The target is a methylated-DNA-[protein]-cysteine S-methyltransferase DNA binding domain-containing protein from Bacteria candidate phyla.

Target sequence: MSKISDTVLNIVGSIPKGKVASYGQVALMAGFPRGARRVGWILHQLGDNSPWWRIINNSGRISTSCLEHTALLQKELLINEGVRVTNKLKIDIEKYRYRPNSN

Starting nanobody, numbered sequentially along the chain: QVQLQESGGGLVQAGGSLRLSCAVSGSISNVITTGWYRQAPGKQREFVASIRSDGSTGYRDSVKGRFTISRDNAKNTVYLQMNSLKPEDTAVYYCNALAYPSGRPGAVASYWGQGTQVTVSS

Co-folded model of the target and the binder:
């Protein structure tokens, strides 16, 4: 596992229940400010043992469009954590955004 | 720079308990989250528990209710109390810190200890 993948998964693992981050936010925190697609790839391949469902796109939308079942699972997991998700898969990202305390 | 030193691993019978310690030193004011990961032979490293700078905690579902993470701020030490241990908990346990190196905004780094072996016999 690469250092980049370790850092991404560690950032995702630090997101508390009931909070979300965008792919771009995780990429920026990992030192790759234009690497949102790379974060998505890492979570697709290696994210099963982390809270991958807490990551959404920058507009606040669940965007796993290739598998509708996966998008509905993500919605269910977020709702169970107290995150409001609309029928159009939208989240008020600024309300729920992960904000690391030491920053 | 953040340095991490684990201790407390060992061999224990199923149903037993262990407490792991992680002493955190260096630029500790830059640490966002300290936590524990584990890796069994042939498996991917997996999240176990974390404690954030505000004291809030998170756990992997399979350990919730059996493991407790805590922090002693005076000693800069994070603990993992592991109760009701099962053979499935056998792994190398790694302490991890997520921190801003040199205080640079917008980027973080992961820091890892060398790991401590936990073996749970049936």
């Amino acid at each position: 596992m690469s250092k980049i993948s370790d850092t991404v998964l560690n950032i995702v693992g630090s997101i508390p229940k009931g909070k979300v981050a965008s792919y771009g936010q995780v990429a920026l925190m990992a030192g790759f400010p234009r690497g949102a697609r790379r974060v998505g790839w890492i979570l697709h391949q290696l994210g099963d043992n982390s809270p991958w469902w807490r990551i959404i796109n920058n507009s606040g939308r669940i965007s796993t469009s290739c598998l509708e079942h996966t998008a509905l699972l993500q919605k269910e997991l977020l709702i169970n954590e107290g995150v409001r998700v609309t029928n159009k898969l939208k989240i008020d990202i600024e309300k729920y955004r992960y904000r690391p305390n030491s920053n | 720079q953040v340095q991490l030193q684990e201790s407390g691993g060992g061999l224990v019978q199923a149903g037993g308990s262990l407490r792991l310690s992680c002493a955190v030193s260096g630029s500790i004011s830059n640490v966002i989250t300290t936590g524990w990961y584990r890796q069994a032979p042939g498996k991917q490293r997996e999240f176990v528990a974390s404690i954030r700078s505000d004291g809030s905690t998170g756990y992997r579902d399979s350990v919730k209710g059996r493991f407790t993470i805590s922090r002693d701020n005076a000693k800069n030490t994070v603990y993992l109390q592991m109760n009701s241990l099962k053979p499935e908990d056998t792994a190398v346990y790694y302490c991890n810190a997520l921190a801003y190196p040199s205080g640079r905004p917008g980027a973080v780094a992961s820091y890892w200890g060398q790991g401590t072996q936990v073996t749970v016999s049936s």

All structures and binding outcomes here are computed predictions, and none comes from an experiment.

What does Ile32Thr do in the binder's CDR1? It is expected to reduce affinity. Ile32 rests against target Pro100, and the mutant cannot be placed reliably on the target. A smaller, more polar side chain probably covers the proline ring less well.

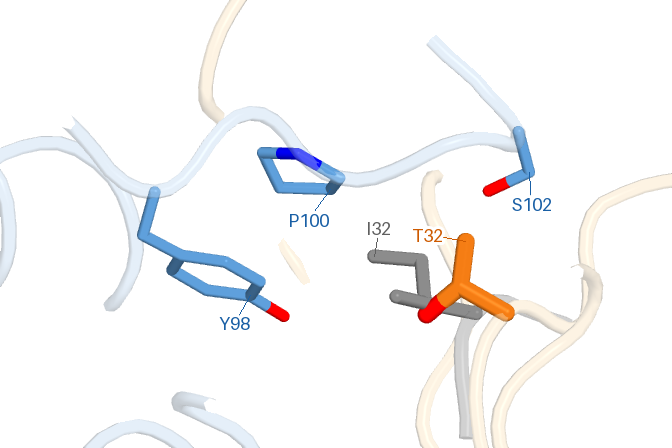
Ile32Thr is overlaid on the earlier pose near target Tyr98, Pro100 and Ser102, with the old side chain gray, the new one orange and the target blue. Throughout, dashed lines are the polar contacts of just the one model drawn; a bond that most other predictions lack is treated as absent in the text.

How about Gly106Asn in CDR3? Here affinity is expected to drop. Gly106 only grazes target Met29, and the mutant has no dependable pose. So faint a contact explains little, though the loop may need glycine's backbone freedom.

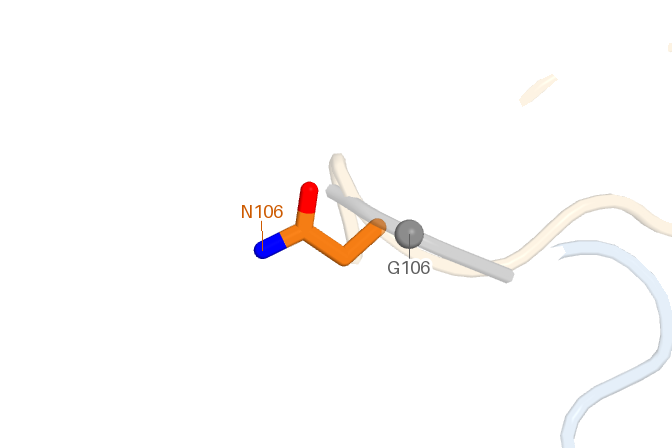
Gly106Asn is overlaid on the earlier pose, with no target residue close enough to draw.

What happens with Ile32Leu? This swap is expected to reduce affinity, so the starting design remains the incumbent. With leucine replacing the isoleucine that meets target Pro100, the binding geometry becomes uncertain. Leucine keeps the hydrophobicity and threonine kept the beta branch, which suggests that the position needs both.

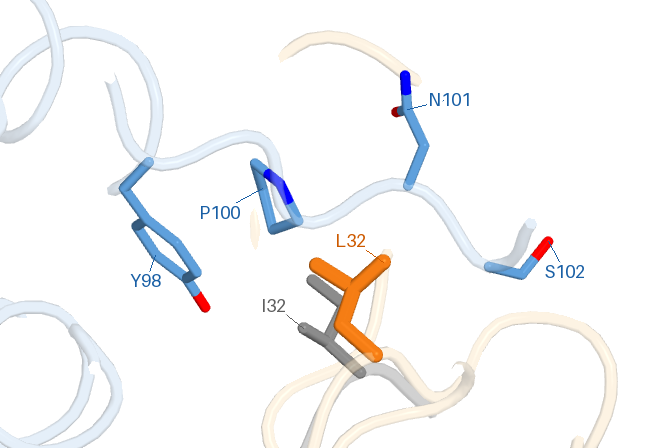
Ile32Leu is shown beside target Tyr98, Pro100, Asn101 and Ser102.

Now consider Ser53Asn + Ala107Pro, in CDR2 and CDR3: which way does it go? The pair is expected to enhance affinity and becomes the incumbent. Ser53 only brushed target Asn101 and Ser102, whereas Asn53 lies against Asn101. Ala107 skimmed target Leu28, Met29 and Gly31, whereas Pro107 settles on Gly31. Framework Phe47 also gains a backbone-to-backbone hydrogen bond with target Asn49. Slightly larger side chains may fill both gaps, but neither swap can be credited alone.

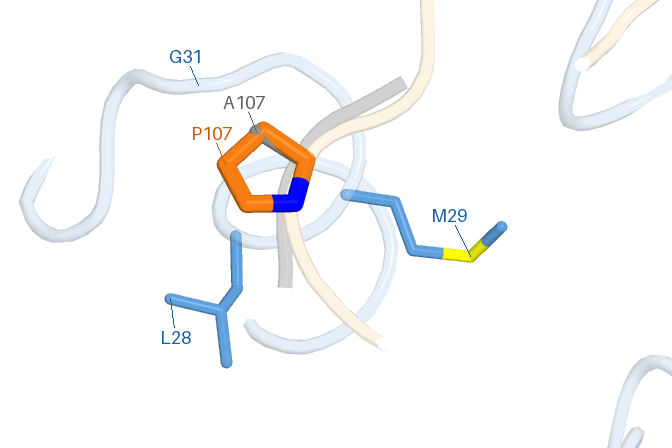
Ala107Pro is shown with target Leu28, Met29 and Gly31.

What follows from Ser29Pro + Ser50Gln, in CDR1 and CDR2? A large enhancement of affinity is expected, and both swaps are carried forward. Binder position 29 has no lasting target contact before or after. Ser50 hydrogen-bonded to the backbone of target Gly13, while Gln50 simply leans on that residue.

The pose shifts as well. Binder Ile32 reaches target Ser14, Gln44 meets target Met1, and Arg52 bonds to the target's Gly13 backbone. Binder Glu46 and Phe47 let go of target Asn49, and Phe47 also leaves target Gly13. This mutant alone cannot tell us which swap matters.

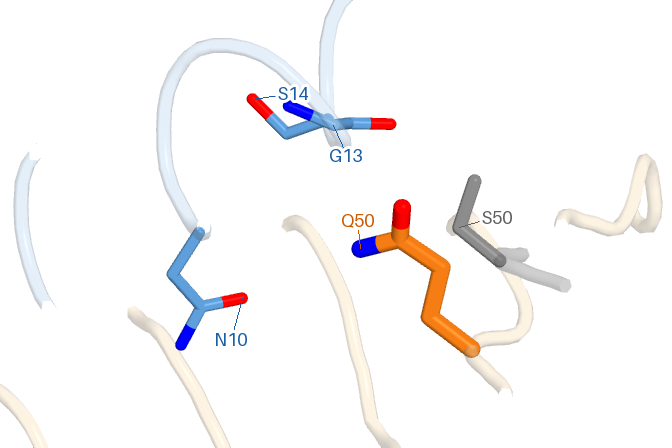
Ser50Gln is shown with target Asn10, Gly13 and Ser14.

Where does Arg52Met take us, in CDR2? It is expected to reduce affinity sharply. Besides its hydrogen bond to the backbone of target Gly13, Arg52 lies along target Ser14 and Pro16, close to the like charge of target Arg54. Methionine removes that possible repulsion but cannot donate the bond, and no credible pose emerges.

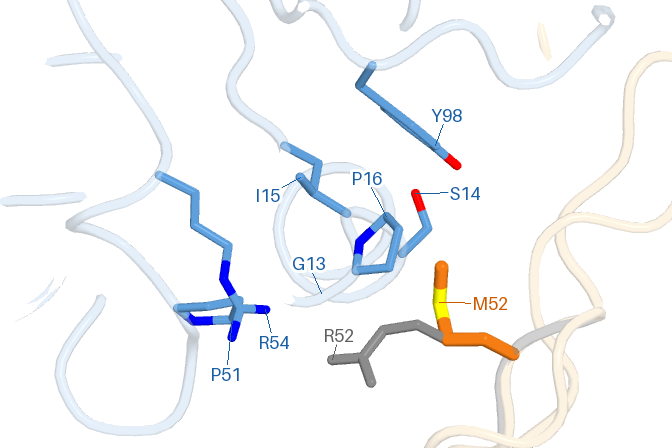
Arg52Met is overlaid on the earlier pose among target residues including Gly13, Ser14, Pro16 and Arg54.

And Arg52Ser? Again, a steep reduction in affinity is expected, with no reliable placement. Serine can donate a hydrogen bond, but is probably too short to reach target Gly13 or cover Ser14 and Pro16. Arginine seems to supply reach and a donor together.

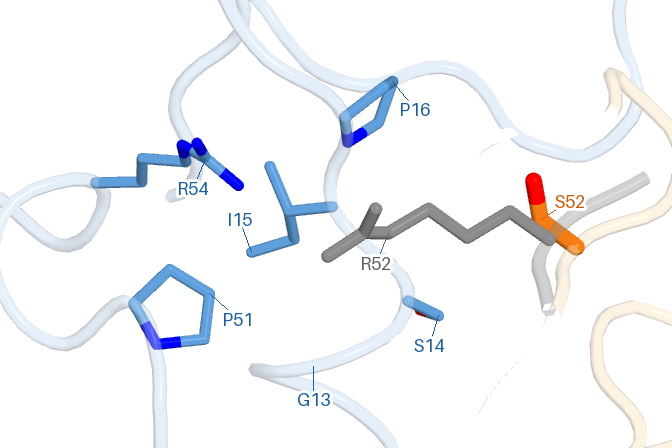
Arg52Ser is overlaid on the earlier pose near target Gly13, Ser14, Pro16 and Arg54.

What if Gln50Ser restores the original residue? The reversal is expected to enhance affinity, giving a new incumbent. Serine regains its hydrogen bond to the backbone of target Gly13. Binder Ile32 moves from target Ser14 back to Pro100, and framework Tyr37 and Arg45 now press on target Leu9. Gln44's contact with target Met1 disappears, as does Arg52's bond to target Gly13.

This incumbent differs from the Ser53Asn + Ala107Pro design only by Pro29, so the earlier predicted gain traces to that proline. It may stiffen CDR1, although the contacts offer no direct explanation.

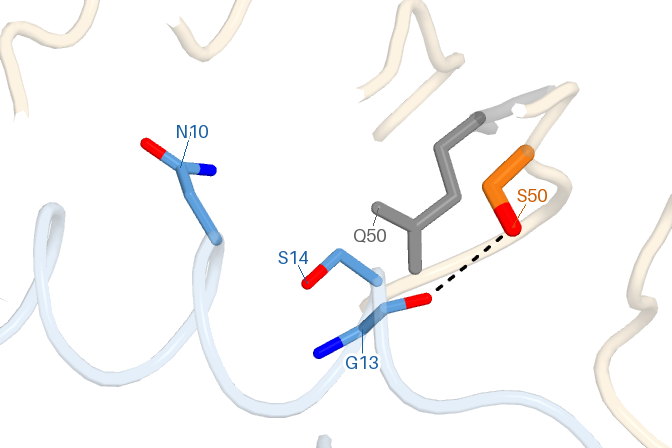
Gln50Ser is shown beside target Asn10, Gly13 and Ser14.

How does Tyr100Lys fare in CDR3? Affinity is expected to fall greatly. The binder's Tyr100 sits against the target's Pro100, and the lysine mutant has no trustworthy pose. Aromatic rings pair well with proline, and a flexible, charged chain is probably a poor substitute.

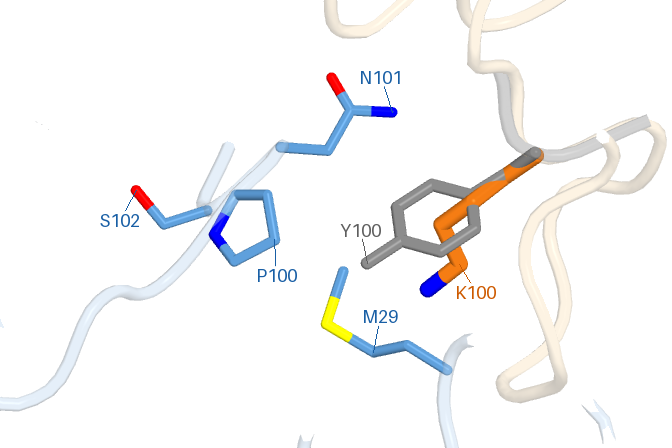
Tyr100Lys is shown with target Met29, Pro100, Asn101 and Ser102.

What should we make of Gly58Ser in CDR2? It is expected to leave affinity about unchanged, and the incumbent keeps its glycine. Gly58 has no consistent target contact, and serine only brushes target Ile15, Pro16, Lys17 and Arg54. There seems to be room here, but little to gain from a hydroxyl.

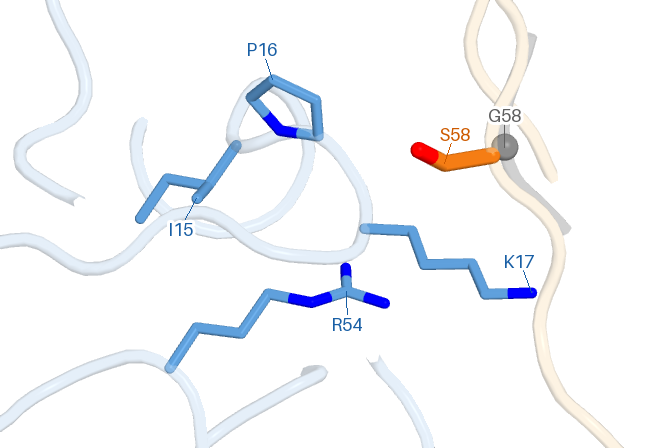
Gly58Ser is shown near target Ile15, Pro16, Lys17 and Arg54.

What comes of Asn30Asp + Pro105Met, in CDR1 and CDR3? Together they are expected to reduce affinity severely. Asp30 loses asparagine's faint contact with target Asn101, Ser102 and Asn103, while neither residue at binder position 105 touches the target steadily. Binder Arg104 picks up target Asn101, but Tyr37 loses packing against target Leu9 and Asn10, and Arg45 leaves that leucine too. Altered loop shapes might unseat the framework, though the two swaps cannot be separated.

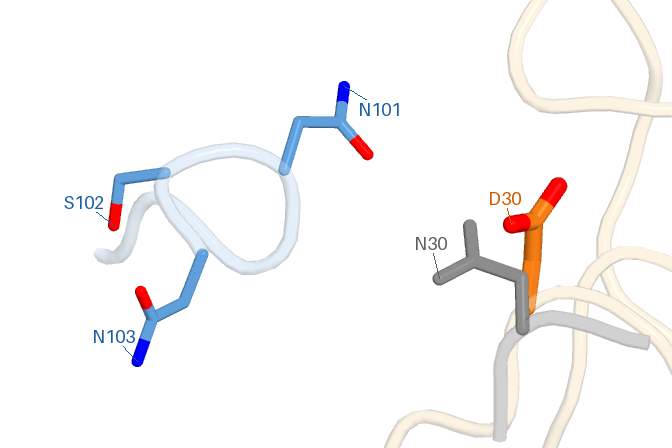
Asn30Asp is shown with target Asn101, Ser102 and Asn103.

What about Asn30Tyr? This mutant is expected to have much lower affinity. Tyrosine only skims target Pro100 and Asn101, much as asparagine skimmed the target's tail. Binder Pro105 gains contact with target Asn101, while Phe47 comes off target Pro51. These modest changes do not account for so large a predicted loss.

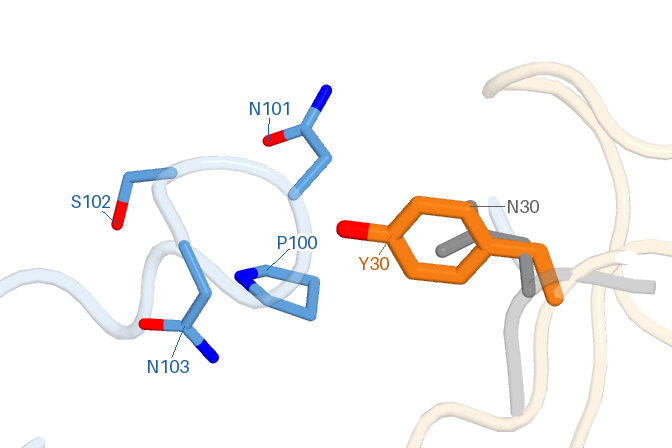
Asn30Tyr is shown beside target Pro100, Asn101, Ser102 and Asn103.

What is the effect of Arg52Tyr + Ser110Asp, in CDR2 and CDR3? A major reduction in affinity is expected. In the incumbent, Arg52 bonds to the backbone of target Ser14 and rests on Pro16, while Ser110 hydrogen-bonds to target Asn10. With both replaced, no convincing pose remains, and either swap could be responsible.

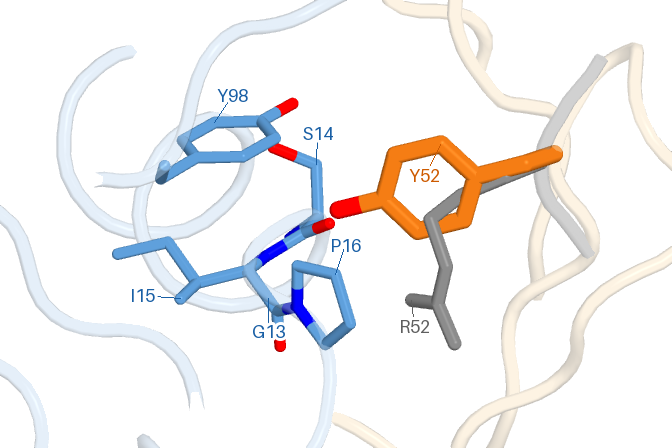
Arg52Tyr is overlaid on the earlier pose near target Gly13, Ser14, Ile15, Pro16 and Tyr98.

And Ser110Asp by itself? It is expected to reduce affinity drastically, again leaving the pose unresolved. Aspartate cannot donate a side-chain hydrogen bond to target Asn10 as serine can, and it would bring negative charge near target Asp6. This swap is sufficient for a large predicted loss, so the effect of Tyr52 stays unknown.

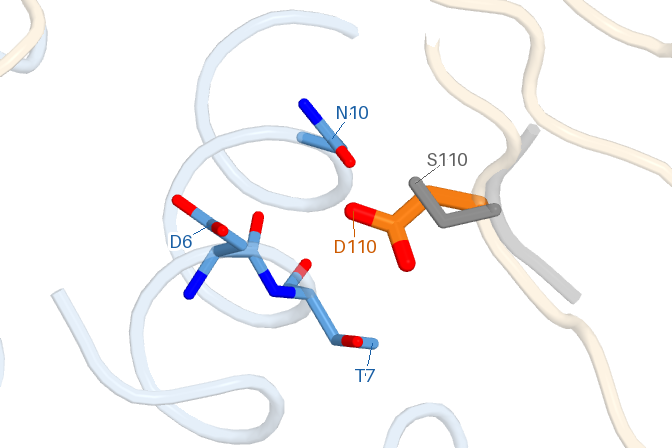
Ser110Asp is overlaid on the earlier pose with target Asp6, Thr7 and Asn10.

How does Asn96Ser play out at the base of CDR3? Affinity is expected to be enhanced, and this mutant takes over as the incumbent. Serine keeps the hydrogen bond to target Asn10, and the backbone of binder Ala97 adds another. Binder Tyr37 trades its earlier bond and packing with that asparagine for hydrogen bonds to the backbone of target Leu9 and Asn10. The shorter side chain may let its neighbors approach more closely.

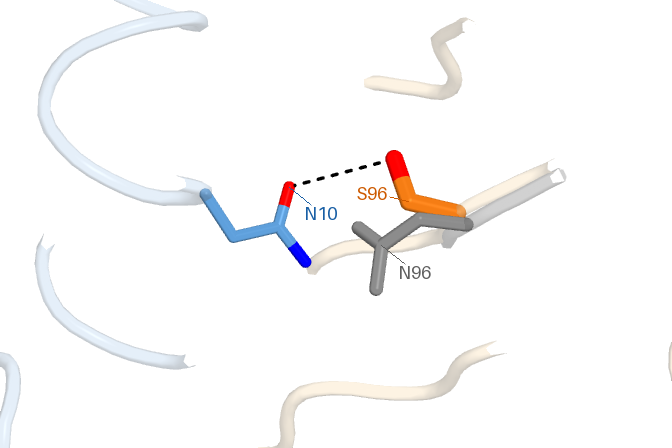
Asn96Ser is shown with target Asn10.

What does Ser96Gln do at the same spot? It is expected to reduce affinity heavily. Serine bonded to target Asn10, whereas the glutamine mutant finds no dependable placement. All three residues seen here can form hydrogen bonds, yet predicted affinity falls as they lengthen, which suggests crowding.

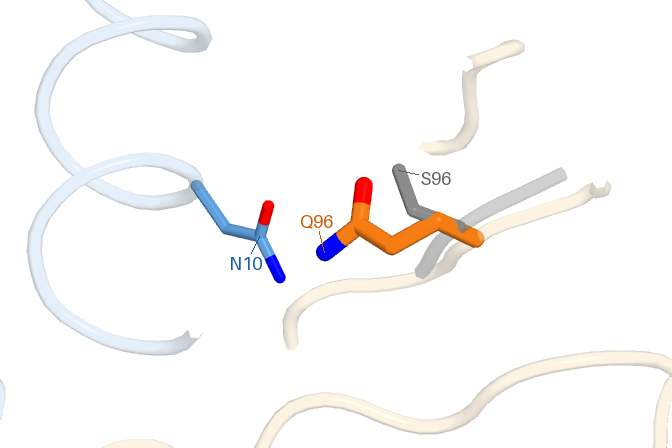
Ser96Gln is shown with target Asn10.

The best design overall carries Ser29Pro + Ser53Asn + Asn96Ser + Ala107Pro. It has a confidently modelled interface and is expected to have far higher affinity than the starting nanobody.

Its sequence is: QVQLQESGGGLVQAGGSLRLSCAVSGSIPNVITTGWYRQAPGKQREFVASIRNDGSTGYRDSVKGRFTISRDNAKNTVYLQMNSLKPEDTAVYYCSALAYPSGRPGPVASYWGQGTQVTVSS

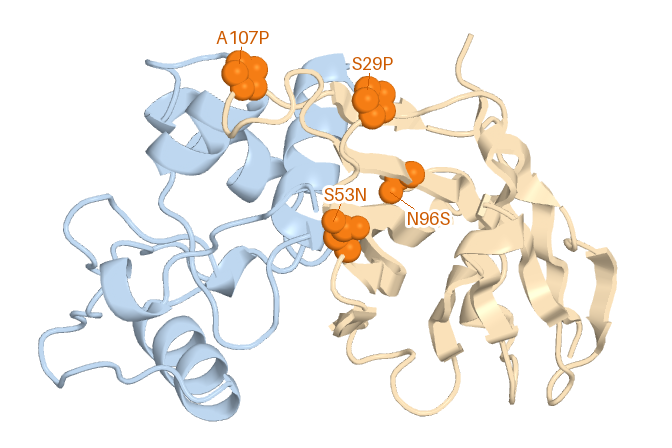
The whole final complex shows the target in pale blue and the binder in pale orange, with side chains that differ from the start as orange spheres.

So what does this target want? The predictions favor small, neutral hydrogen-bonding partners around its helical Asn10, namely binder Ser96 and Ser110, supported by Tyr37 and the Ala97 backbone. The target's exposed backbone at Gly13 and Ser14 suits a short donor at binder position 50 and a long one, arginine, at 52. Target Pro100 is best met by the binder's beta-branched, hydrophobic Ile32 and aromatic Tyr100. Binder Leu98 and Val108 cover target Ile11, with Val108 also holding target Met29, and framework Phe47 covers target Gly13 and Pro51, though these binder positions are never varied.

The predictions also favor Pro29, the Asn53 and Pro107 pair, and keeping Asn30 and Gly106. They argue against longer side chains at binder positions 50 and 96, aspartate at 110, lysine at 100, and giving up Ile32 or Arg52.